# Side-chain changes in a minibinder for a 4Fe-4S ferredoxin-type protein

The target is a 4Fe-4S ferredoxin-type domain-containing protein from Betaproteobacteria: MTKNTANIANAAACKQAPGVIVPIVNFKRCEGKADCVVVCPENVFEIRRIDAEDYQELGFFNKFKLRVHGMQVAYTPNADACMACGLCVKACPEKAITLARAA

The starting binder is a helical protein of 80 residues: GEEEFAKYGPHSPEELARFRAIKARREKNRHKEKLIEGAKIIALFAFDYAEKTGSKKAIRRARRITRRARRFIRRVRALD

Modelled complex:
């Protein structure tokens, strides 16, 4: 288990190739708190008002939740730069972010 | 926790410093965040009840509670 420490250090730049694994934001949980923006080293995220199309796909309860917290959610305009470091997943207070392979 | 970071790591000292700073900021502001979250939960429960009953009266009450919650949240955020 510990024998790979030197190999990991020598491959320290080997998180994931950019864009292989990308973050997915769950708009049902996201409250626009921006912790993901702060921690992301590759500037993947942007907080902005949810698009009308994404809003309309939400159920009544989730539409209301967005109104309470100001309609702001995280988008991933630079997902191609994501190296799957996992910081956004652990930092999000609402657990709104998962990592998944890019389609 | 930390084992999940190893799954995605290693992380640079700068990346960990950013992460620790945001966690510290949330702990420093914990009381404010609890008040804000409480107000949001009250509004969400009012709308959950309105959705389940379908009553116009319950919907109007939920809207009133939401307006009060937004006002309260603004006041809490203004405190120092």
């Amino acid at each position: 288990m510990t024998k790979n420490t030197a190999n990991i250090a020598n491959a320290a730049a080997c998180k994931q190739a950019p864009g292989v694994i990308v973050p997915i934001v769950n708009f049902k949980r996201c409250e626009g708190k921006a912790d993901c923006v702060v921690v992301c080293p590759e500037n993947v995220f942007e907080i902005r008002r949810i698009d009308a199309e994404d809003y309309q796909e939400l159920g009544f309860f989730n539409k209301f939740k967005l109104r309470v917290h100001g309609m702001q959610v995280a988008y991933t305009p630079n997902a191609d730069a994501c190296m799957a470091c996992g910081l956004c997943v652990k930092a999000c207070p609402e657990k709104a972010i998962t990592l998944a392979r890019a389609a | 926790g930390e084992e999940e970071f190893a799954k995605y790591g290693p992380h640079s000292p700068e990346e960990l410093a950013r992460f620790r700073a945001i966690k510290a900021r949330r702990e420093k502001n914990r009381h404010k965040e609890k008040l804000i979250e409480g107000a949001k939960i009250i509004a969400l429960f009012a709308f959950d009840y309105a959705e389940k009953t379908g009553s116009k009266k319950a919907i109007r009450r939920a809207r009133r509670i939401t307006r009060r919650a937004r006002r309260f949240i603004r006041r809490v955020r203004a405190l120092d």

## The site

The binder spans two largely hydrophobic patches on the target. Its first helix and the early part of its second cover the patch around Leu87, Lys90 and Ala91. Farther along, its second and third helices meet Phe60, Phe61, Phe64 and Val68. Between the patches lie the target's charged Glu31, Lys33 and Asp35.

All structures and shifts in binding described here come from computational prediction, not laboratory measurement. Each design is built on and compared with the baseline, the best design up to that point.

## Ala43Met

Here Ala43Met is examined, at a helix 2 position that rests against the target's Phe64. Predicted binding is essentially unaffected, and alanine stays. Methionine touches the target's Val68 instead, apparently trading one hydrophobic contact for another of similar worth.

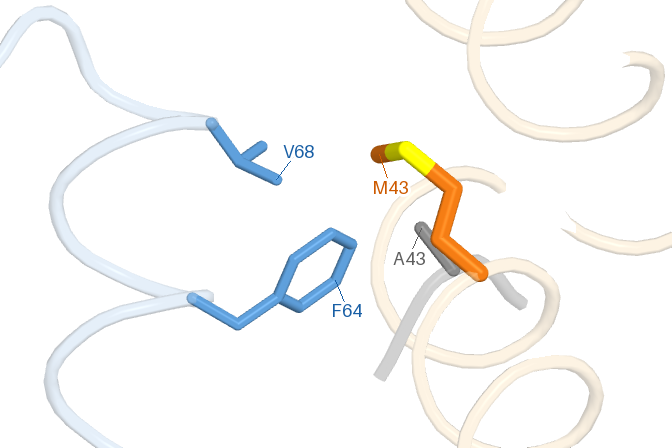
Ala43Met beside the target's Phe64 and Val68, with the old side chain in gray, the new one in orange and target residues in blue. The close-ups each come from a single predicted structure, whose polar contacts are dashed; the description keeps to bonds found in a majority of the models.

## Arg26Gln

Arg26, in helix 2, forms a salt bridge with the target's Asp35 and lies against Pro93 and the positively charged Lys33. Modelled binding under Arg26Gln is improved, and this design becomes the baseline.

Glutamine hydrogen-bonds to the target's Asp35 and to the backbone of Ala91. A neutral amide probably suits a spot bordered by both charges, since it can engage the acid without repelling the lysine.

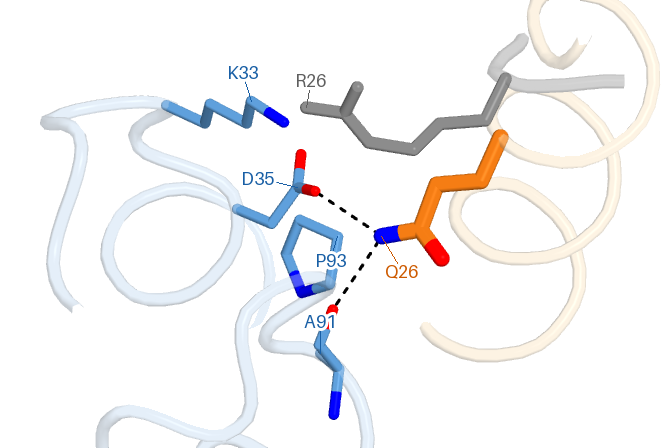
Arg26Gln with the target's Lys33, Asp35, Ala91 and Pro93.

## Ile22Ser

One turn earlier, Ile22 sits against the target's Asp35, Val38 and Val39. Ile22Ser, when placed in the baseline, leaves predicted binding about where it was and is not kept. Serine gives up that packing but hydrogen-bonds to Asp35, while the binder's Arg18 reaches the target's Val39 and Cys40 backbone. These gains may offset the loss.

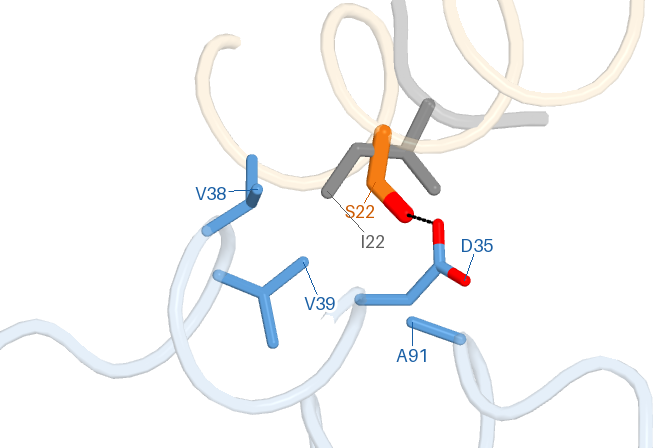
Ile22Ser with the target's Asp35, Val38, Val39 and Ala91.

## Phe19His

Here Phe19His is examined, replacing a helix 2 ring that nestles among the target's Val39, Leu87, Lys90 and Ala91. Computed binding is greatly diminished, and phenylalanine stays. Of those partners, histidine retains only Lys90. Its smaller, more polar ring seems unable to cover this hydrophobic surface.

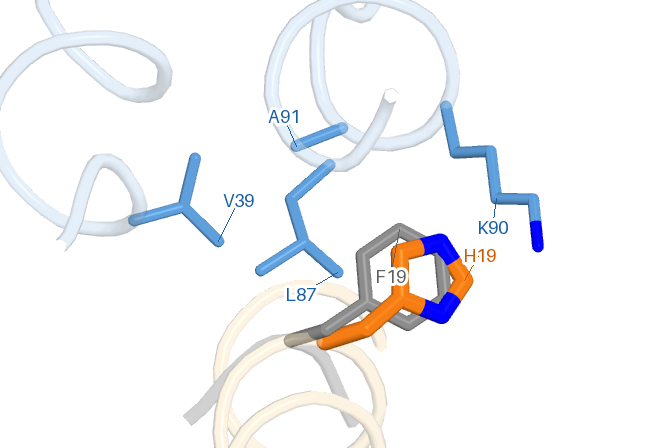
Phe19His with the target's Val39, Leu87, Lys90 and Ala91.

## Ile73Trp

Ile73, in helix 3, only grazes the target's Val68. Predicted binding under Ile73Trp is impaired, so the change is dropped. Tryptophan makes the same marginal contact, while the binder's Arg70 leaves the target's Val68 for the backbone of Arg67. The bulky ring may disturb its neighbors without adding useful packing.

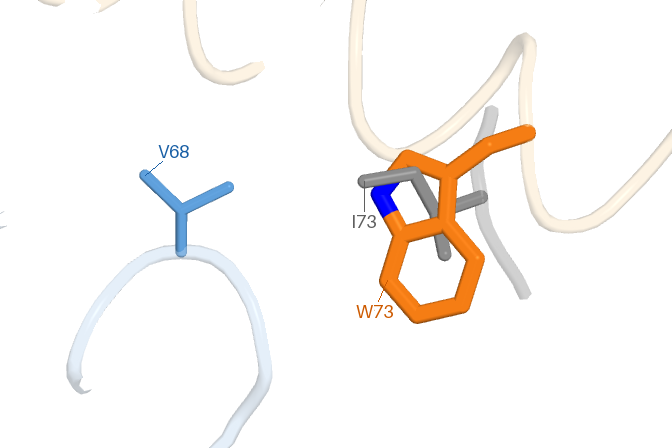
Ile73Trp with the target's Val68.

## Tyr8Ser

Tyr8, in helix 1, covers the target's Cys85, Gly86 and Leu99. Tyr8Ser leaves modelled binding roughly where it was, and the baseline keeps tyrosine. Serine makes no lasting contact, but the binder shifts and its Arg77 forms a salt bridge with the target's Glu31, which may compensate for the missing ring.

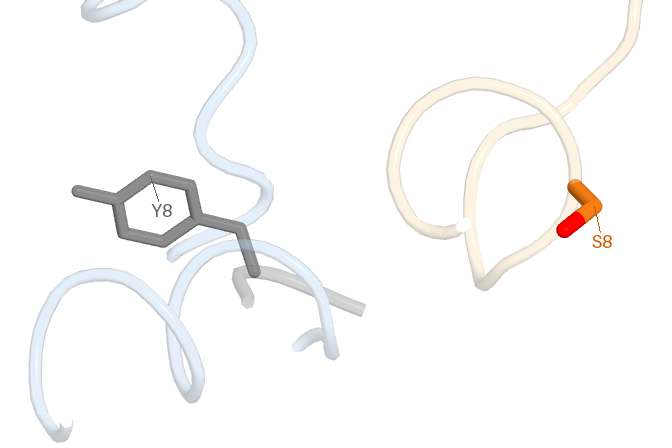
Tyr8Ser, with the previous binder superimposed on the new pose.

## Glu4Lys and Arg18Tyr

Here two changes are examined together. Glu4, in helix 1, lies along the target's Lys90 and forms a salt bridge with it, while Arg18, in helix 2, brushes the target's Val38, Val39 and Pro41. Predicted binding is sharply diminished, and neither change is kept.

The binder can no longer be placed reliably, so its new contacts are unknown. Repulsion between the new lysine and the target's Lys90 is plausible, but this design cannot separate the two changes.

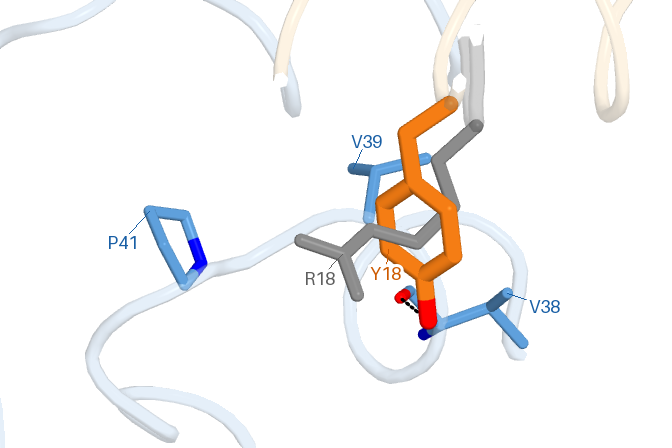
Arg18Tyr with the target's Val38, Val39 and Pro41.

## Lys40Glu and Arg77Lys

Lys40, in helix 2, pairs with the target's Glu31 and touches Val68. Arg77, in helix 3, sits near the like charge of the target's Lys33. Computed binding under Lys40Glu and Arg77Lys is preserved, and the baseline stands.

Both new side chains hydrogen-bond to the target's His69. These bonds may balance the cost of turning the salt bridge with Glu31 into a meeting of two acids.

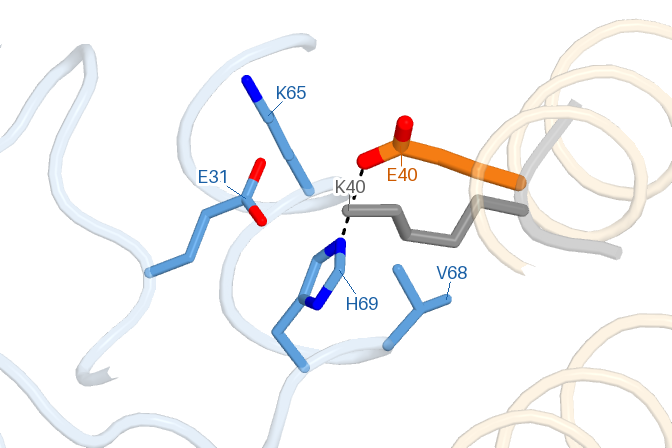
Lys40Glu with the target's Glu31, Lys65, Val68 and His69.

## Phe5Leu

Phe5, in helix 1, leans on the target's Leu87 and Lys90. Phe5Leu, when placed in the baseline, favorably shifts predicted binding and is carried forward with Gln26. Leucine touches the same residues, so the contacts alone do not explain the gain. Its smaller, branched side chain may simply fit more comfortably.

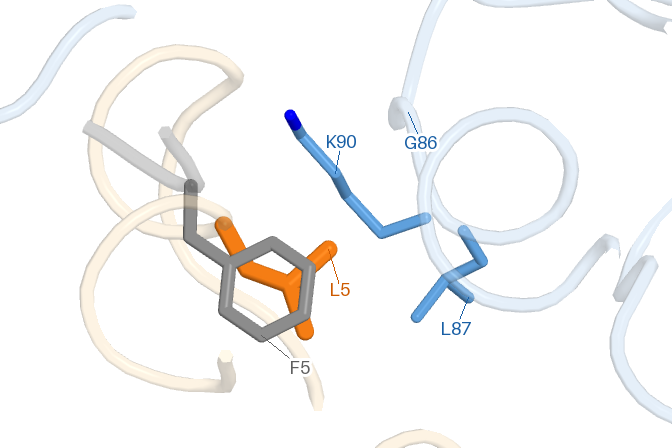
Phe5Leu with the target's Gly86, Leu87 and Lys90.

## Phe47Ile

Here Phe47Ile is examined, late in helix 2, where the binder's ring meets the target's Phe60 and Phe64. Modelled binding is largely unaffected, and the change is not adopted. Isoleucine contacts both rings as well, suggesting that this packing does not require an aromatic side chain.

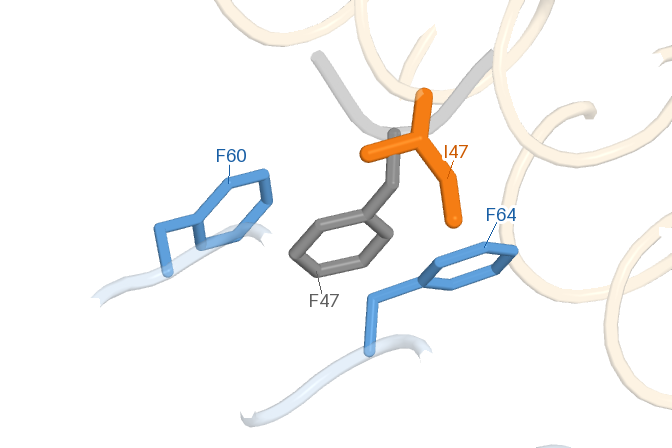
Phe47Ile with the target's Phe60 and Phe64.

## Phe45Met

Phe45, also in helix 2, has no consistent contact with the target. Predicted binding under Phe45Met is preserved, and the baseline is unchanged. Methionine finds no steady partner either, which probably accounts for the neutral result.

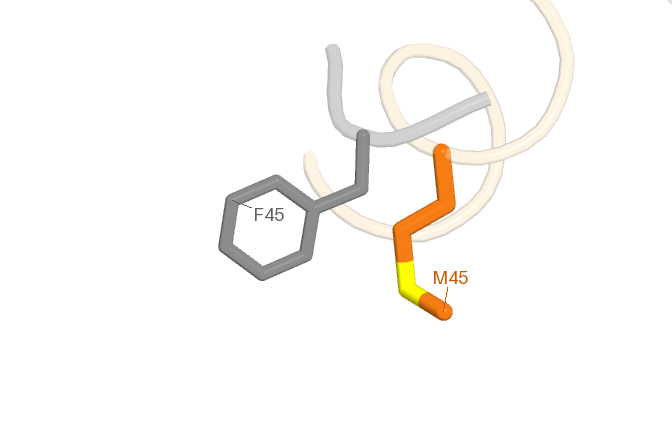
Phe45Met on the binder.

## Leu5Glu and Ile73Leu

The binder's Leu5 rests on the target's Leu87 and Lys90, and its Ile73 skims the target's Val68. Leu5Glu and Ile73Leu together shift computed binding unfavorably, and both are dropped.

Leu73 reaches the target's His69, whereas Glu5 loses steady contact. Placing a carboxylate at a hydrophobic patch is a likely cause, although neither change is tested alone.

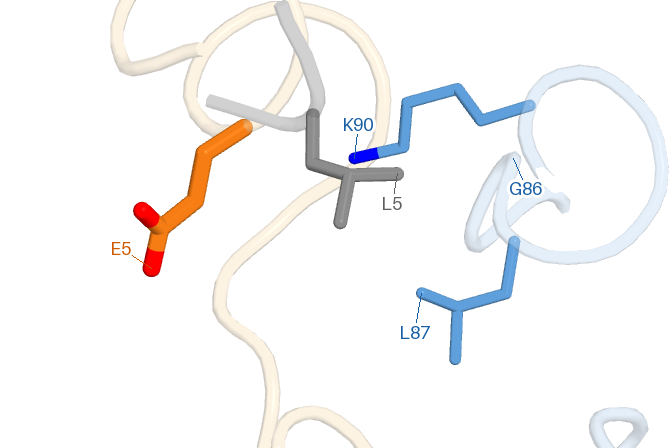
Leu5Glu with the target's Gly86, Leu87 and Lys90.

## Leu5Gln

Here Leu5Gln is examined, at the same contact with the target's Leu87 and Lys90. Predicted binding is diminished, and leucine stays. Glutamine fails to hold the patch, and the binder's neighboring Glu4 loses its salt bridge to Lys90. Since even an uncharged polar residue fares poorly, position 5 appears to need hydrophobic character.

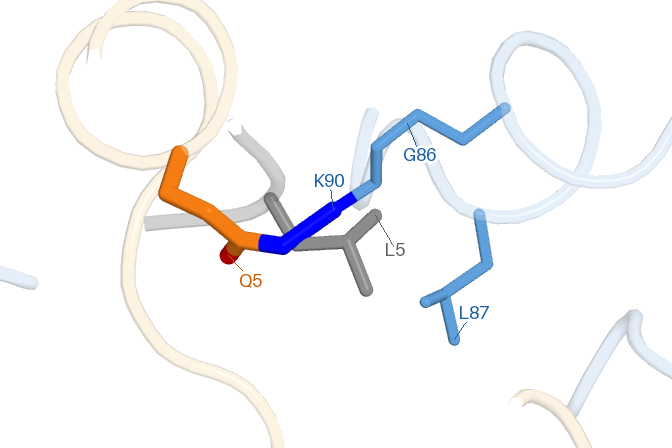
Leu5Gln with the target's Gly86, Leu87 and Lys90.

## Ile22Val

The binder's Ile22 contacts the target's Asp35, Val38 and Val39. Modelled binding under Ile22Val is preserved, and isoleucine remains. Valine keeps the same partners with one carbon fewer. Together with the serine result, this suggests a tolerant position.

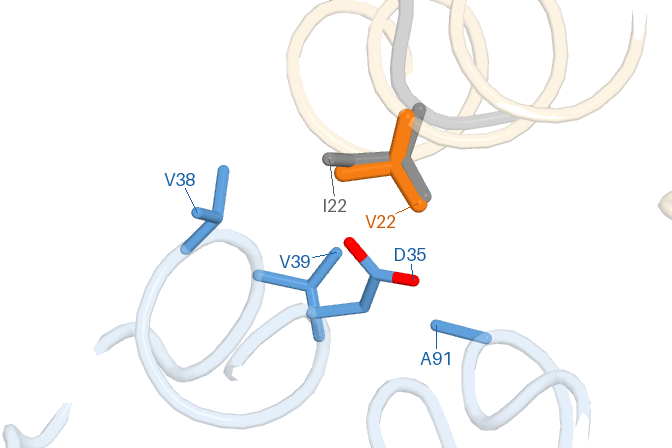
Ile22Val with the target's Asp35, Val38, Val39 and Ala91.

## Arg30Tyr and Phe45Met

Neither Arg30 nor Phe45, both in helix 2, touches the target steadily. Arg30Tyr and Phe45Met, when placed in the baseline, favorably shift predicted binding, and both are carried forward.

The binder settles into a new pose. Tyr30 lies against the target's Pro93 and Glu94 and hydrogen-bonds to the latter, while Met45 meets the target's Phe61 and Phe64. The binder's Lys34 gains a salt bridge to the target's Glu31, though it also nears Lys33.

Tyrosine offers a flat face for proline and a hydroxyl for the acid. Because Phe45Met alone is neutral on the same baseline, Tyr30 probably drives the gain, although methionine may contribute once the binder has moved.

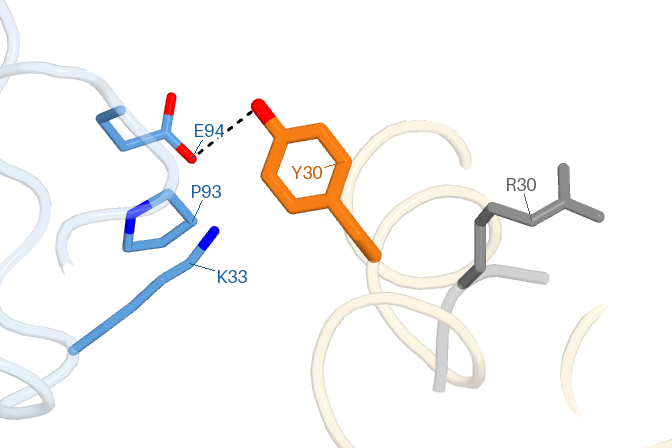
Arg30Tyr with the target's Lys33, Pro93 and Glu94.

## Lys40Leu

Here Lys40Leu is examined, with the binder's lysine now resting only on the target's Val68. Computed binding is diminished, and lysine stays.

Leucine contacts the target's Phe64, Lys65 and Val68, but the binder moves and its Tyr30 leaves the target's Pro93 and Glu94. The extra local packing seems to cost a more valuable contact elsewhere. Loss of positive charge is a less convincing explanation, since glutamate is tolerated here in an earlier paired design.

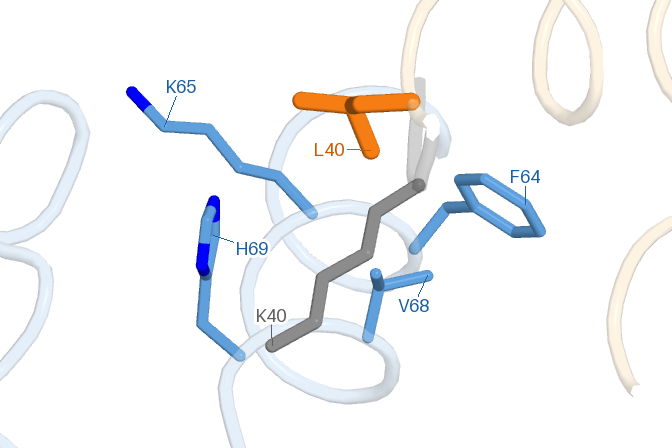
Lys40Leu with the target's Phe64, Lys65, Val68 and His69, the previous binder superimposed on the new pose.

## Phe19Tyr and Arg77Glu

The binder's Phe19 covers the target's Leu87, Lys90 and Ala91, while its Arg77 now has no regular partner. Predicted binding under Phe19Tyr and Arg77Glu is preserved, and neither is adopted. Tyr19 keeps the same contacts, and Glu77 remains unengaged. Unlike histidine, tyrosine retains the six-membered ring that this patch appears to favor.

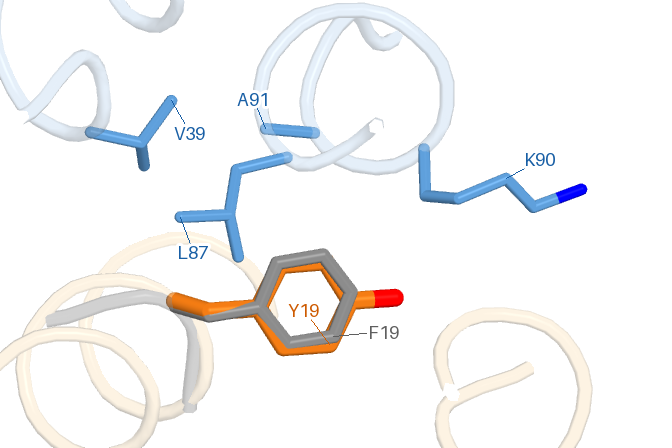
Phe19Tyr with the target's Val39, Leu87, Lys90 and Ala91.

## Glu4Lys

The binder's Glu4 holds the target's Lys90 through packing and a salt bridge. Glu4Lys on its own shifts modelled binding very unfavorably and is dropped.

The new lysine scarcely reaches Lys90, the pose changes, and the binder's Tyr30 loses the target's Pro93 and Glu94. Turning attraction into repulsion likely unseats helix 1. The same reversal could explain the earlier loss alongside Arg18Tyr, whose own effect remains unknown.

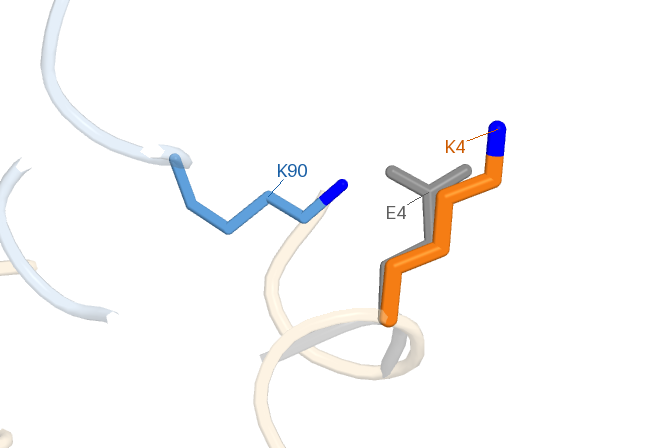
Glu4Lys with the target's Lys90.

## Glu37Asp

Here Glu37Asp is examined. Glu37, in helix 2, lies against the target's Lys65 and His69 and hydrogen-bonds to the histidine, despite the like charge of nearby Glu31. Predicted binding is greatly diminished by the change, and glutamate stays.

Aspartate remains near the target's Glu31 but loses Lys65 and His69, and the binder shifts, again detaching its Tyr30. One methylene shorter, aspartate apparently bears the repulsion without reaching the partners that repay it.

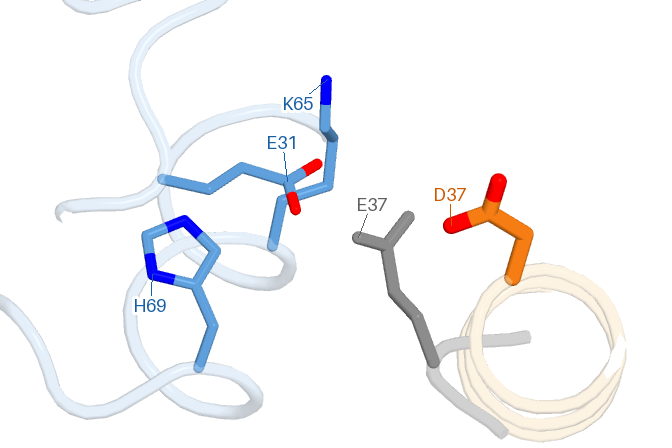
Glu37Asp with the target's Glu31, Lys65 and His69.

## The resulting design

The best design combines Phe5Leu, Arg26Gln, Arg30Tyr and Phe45Met. Its interface is modelled with confidence, and its predicted binding is far better than that of the starting binder.

Its sequence is: GEEELAKYGPHSPEELARFRAIKARQEKNYHKEKLIEGAKIIALMAFDYAEKTGSKKAIRRARRITRRARRFIRRVRALD

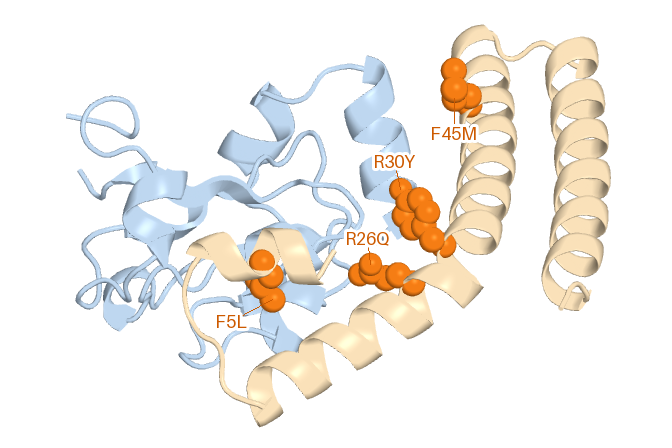
The whole final complex, with the target in pale blue, the binder in pale orange and the side chains that differ from the start as orange spheres.

## What this target wants from a binder

Around the target's Leu87 and Lys90, the predictions favor hydrophobic packing beside a salt bridge. The binder supplies these through leucine at position 5, phenylalanine or probably tyrosine at 19, and glutamate at 4. Polar residues at 5, histidine at 19 and lysine at 4 are disfavored.

Across the charged middle of the site, they favor side chains with the reach to make specific hydrogen bonds: glutamine at 26 for the target's Asp35 and Ala91 backbone, tyrosine at 30 for its Glu94 and neighboring Pro93, and glutamate rather than aspartate at 37 for its His69.

The aromatic patch around the target's Phe64 appears less selective, accepting the hydrophobic exchanges tried at binder positions 43, 45 and 47. Added hydrophobic bulk is no general remedy, however, as leucine at 40 and tryptophan at 73 both lower predicted binding. The predictions also favor preserving the pose that seats the binder's Tyr30, since every change that dislodges it fares worse, even when new contacts form elsewhere.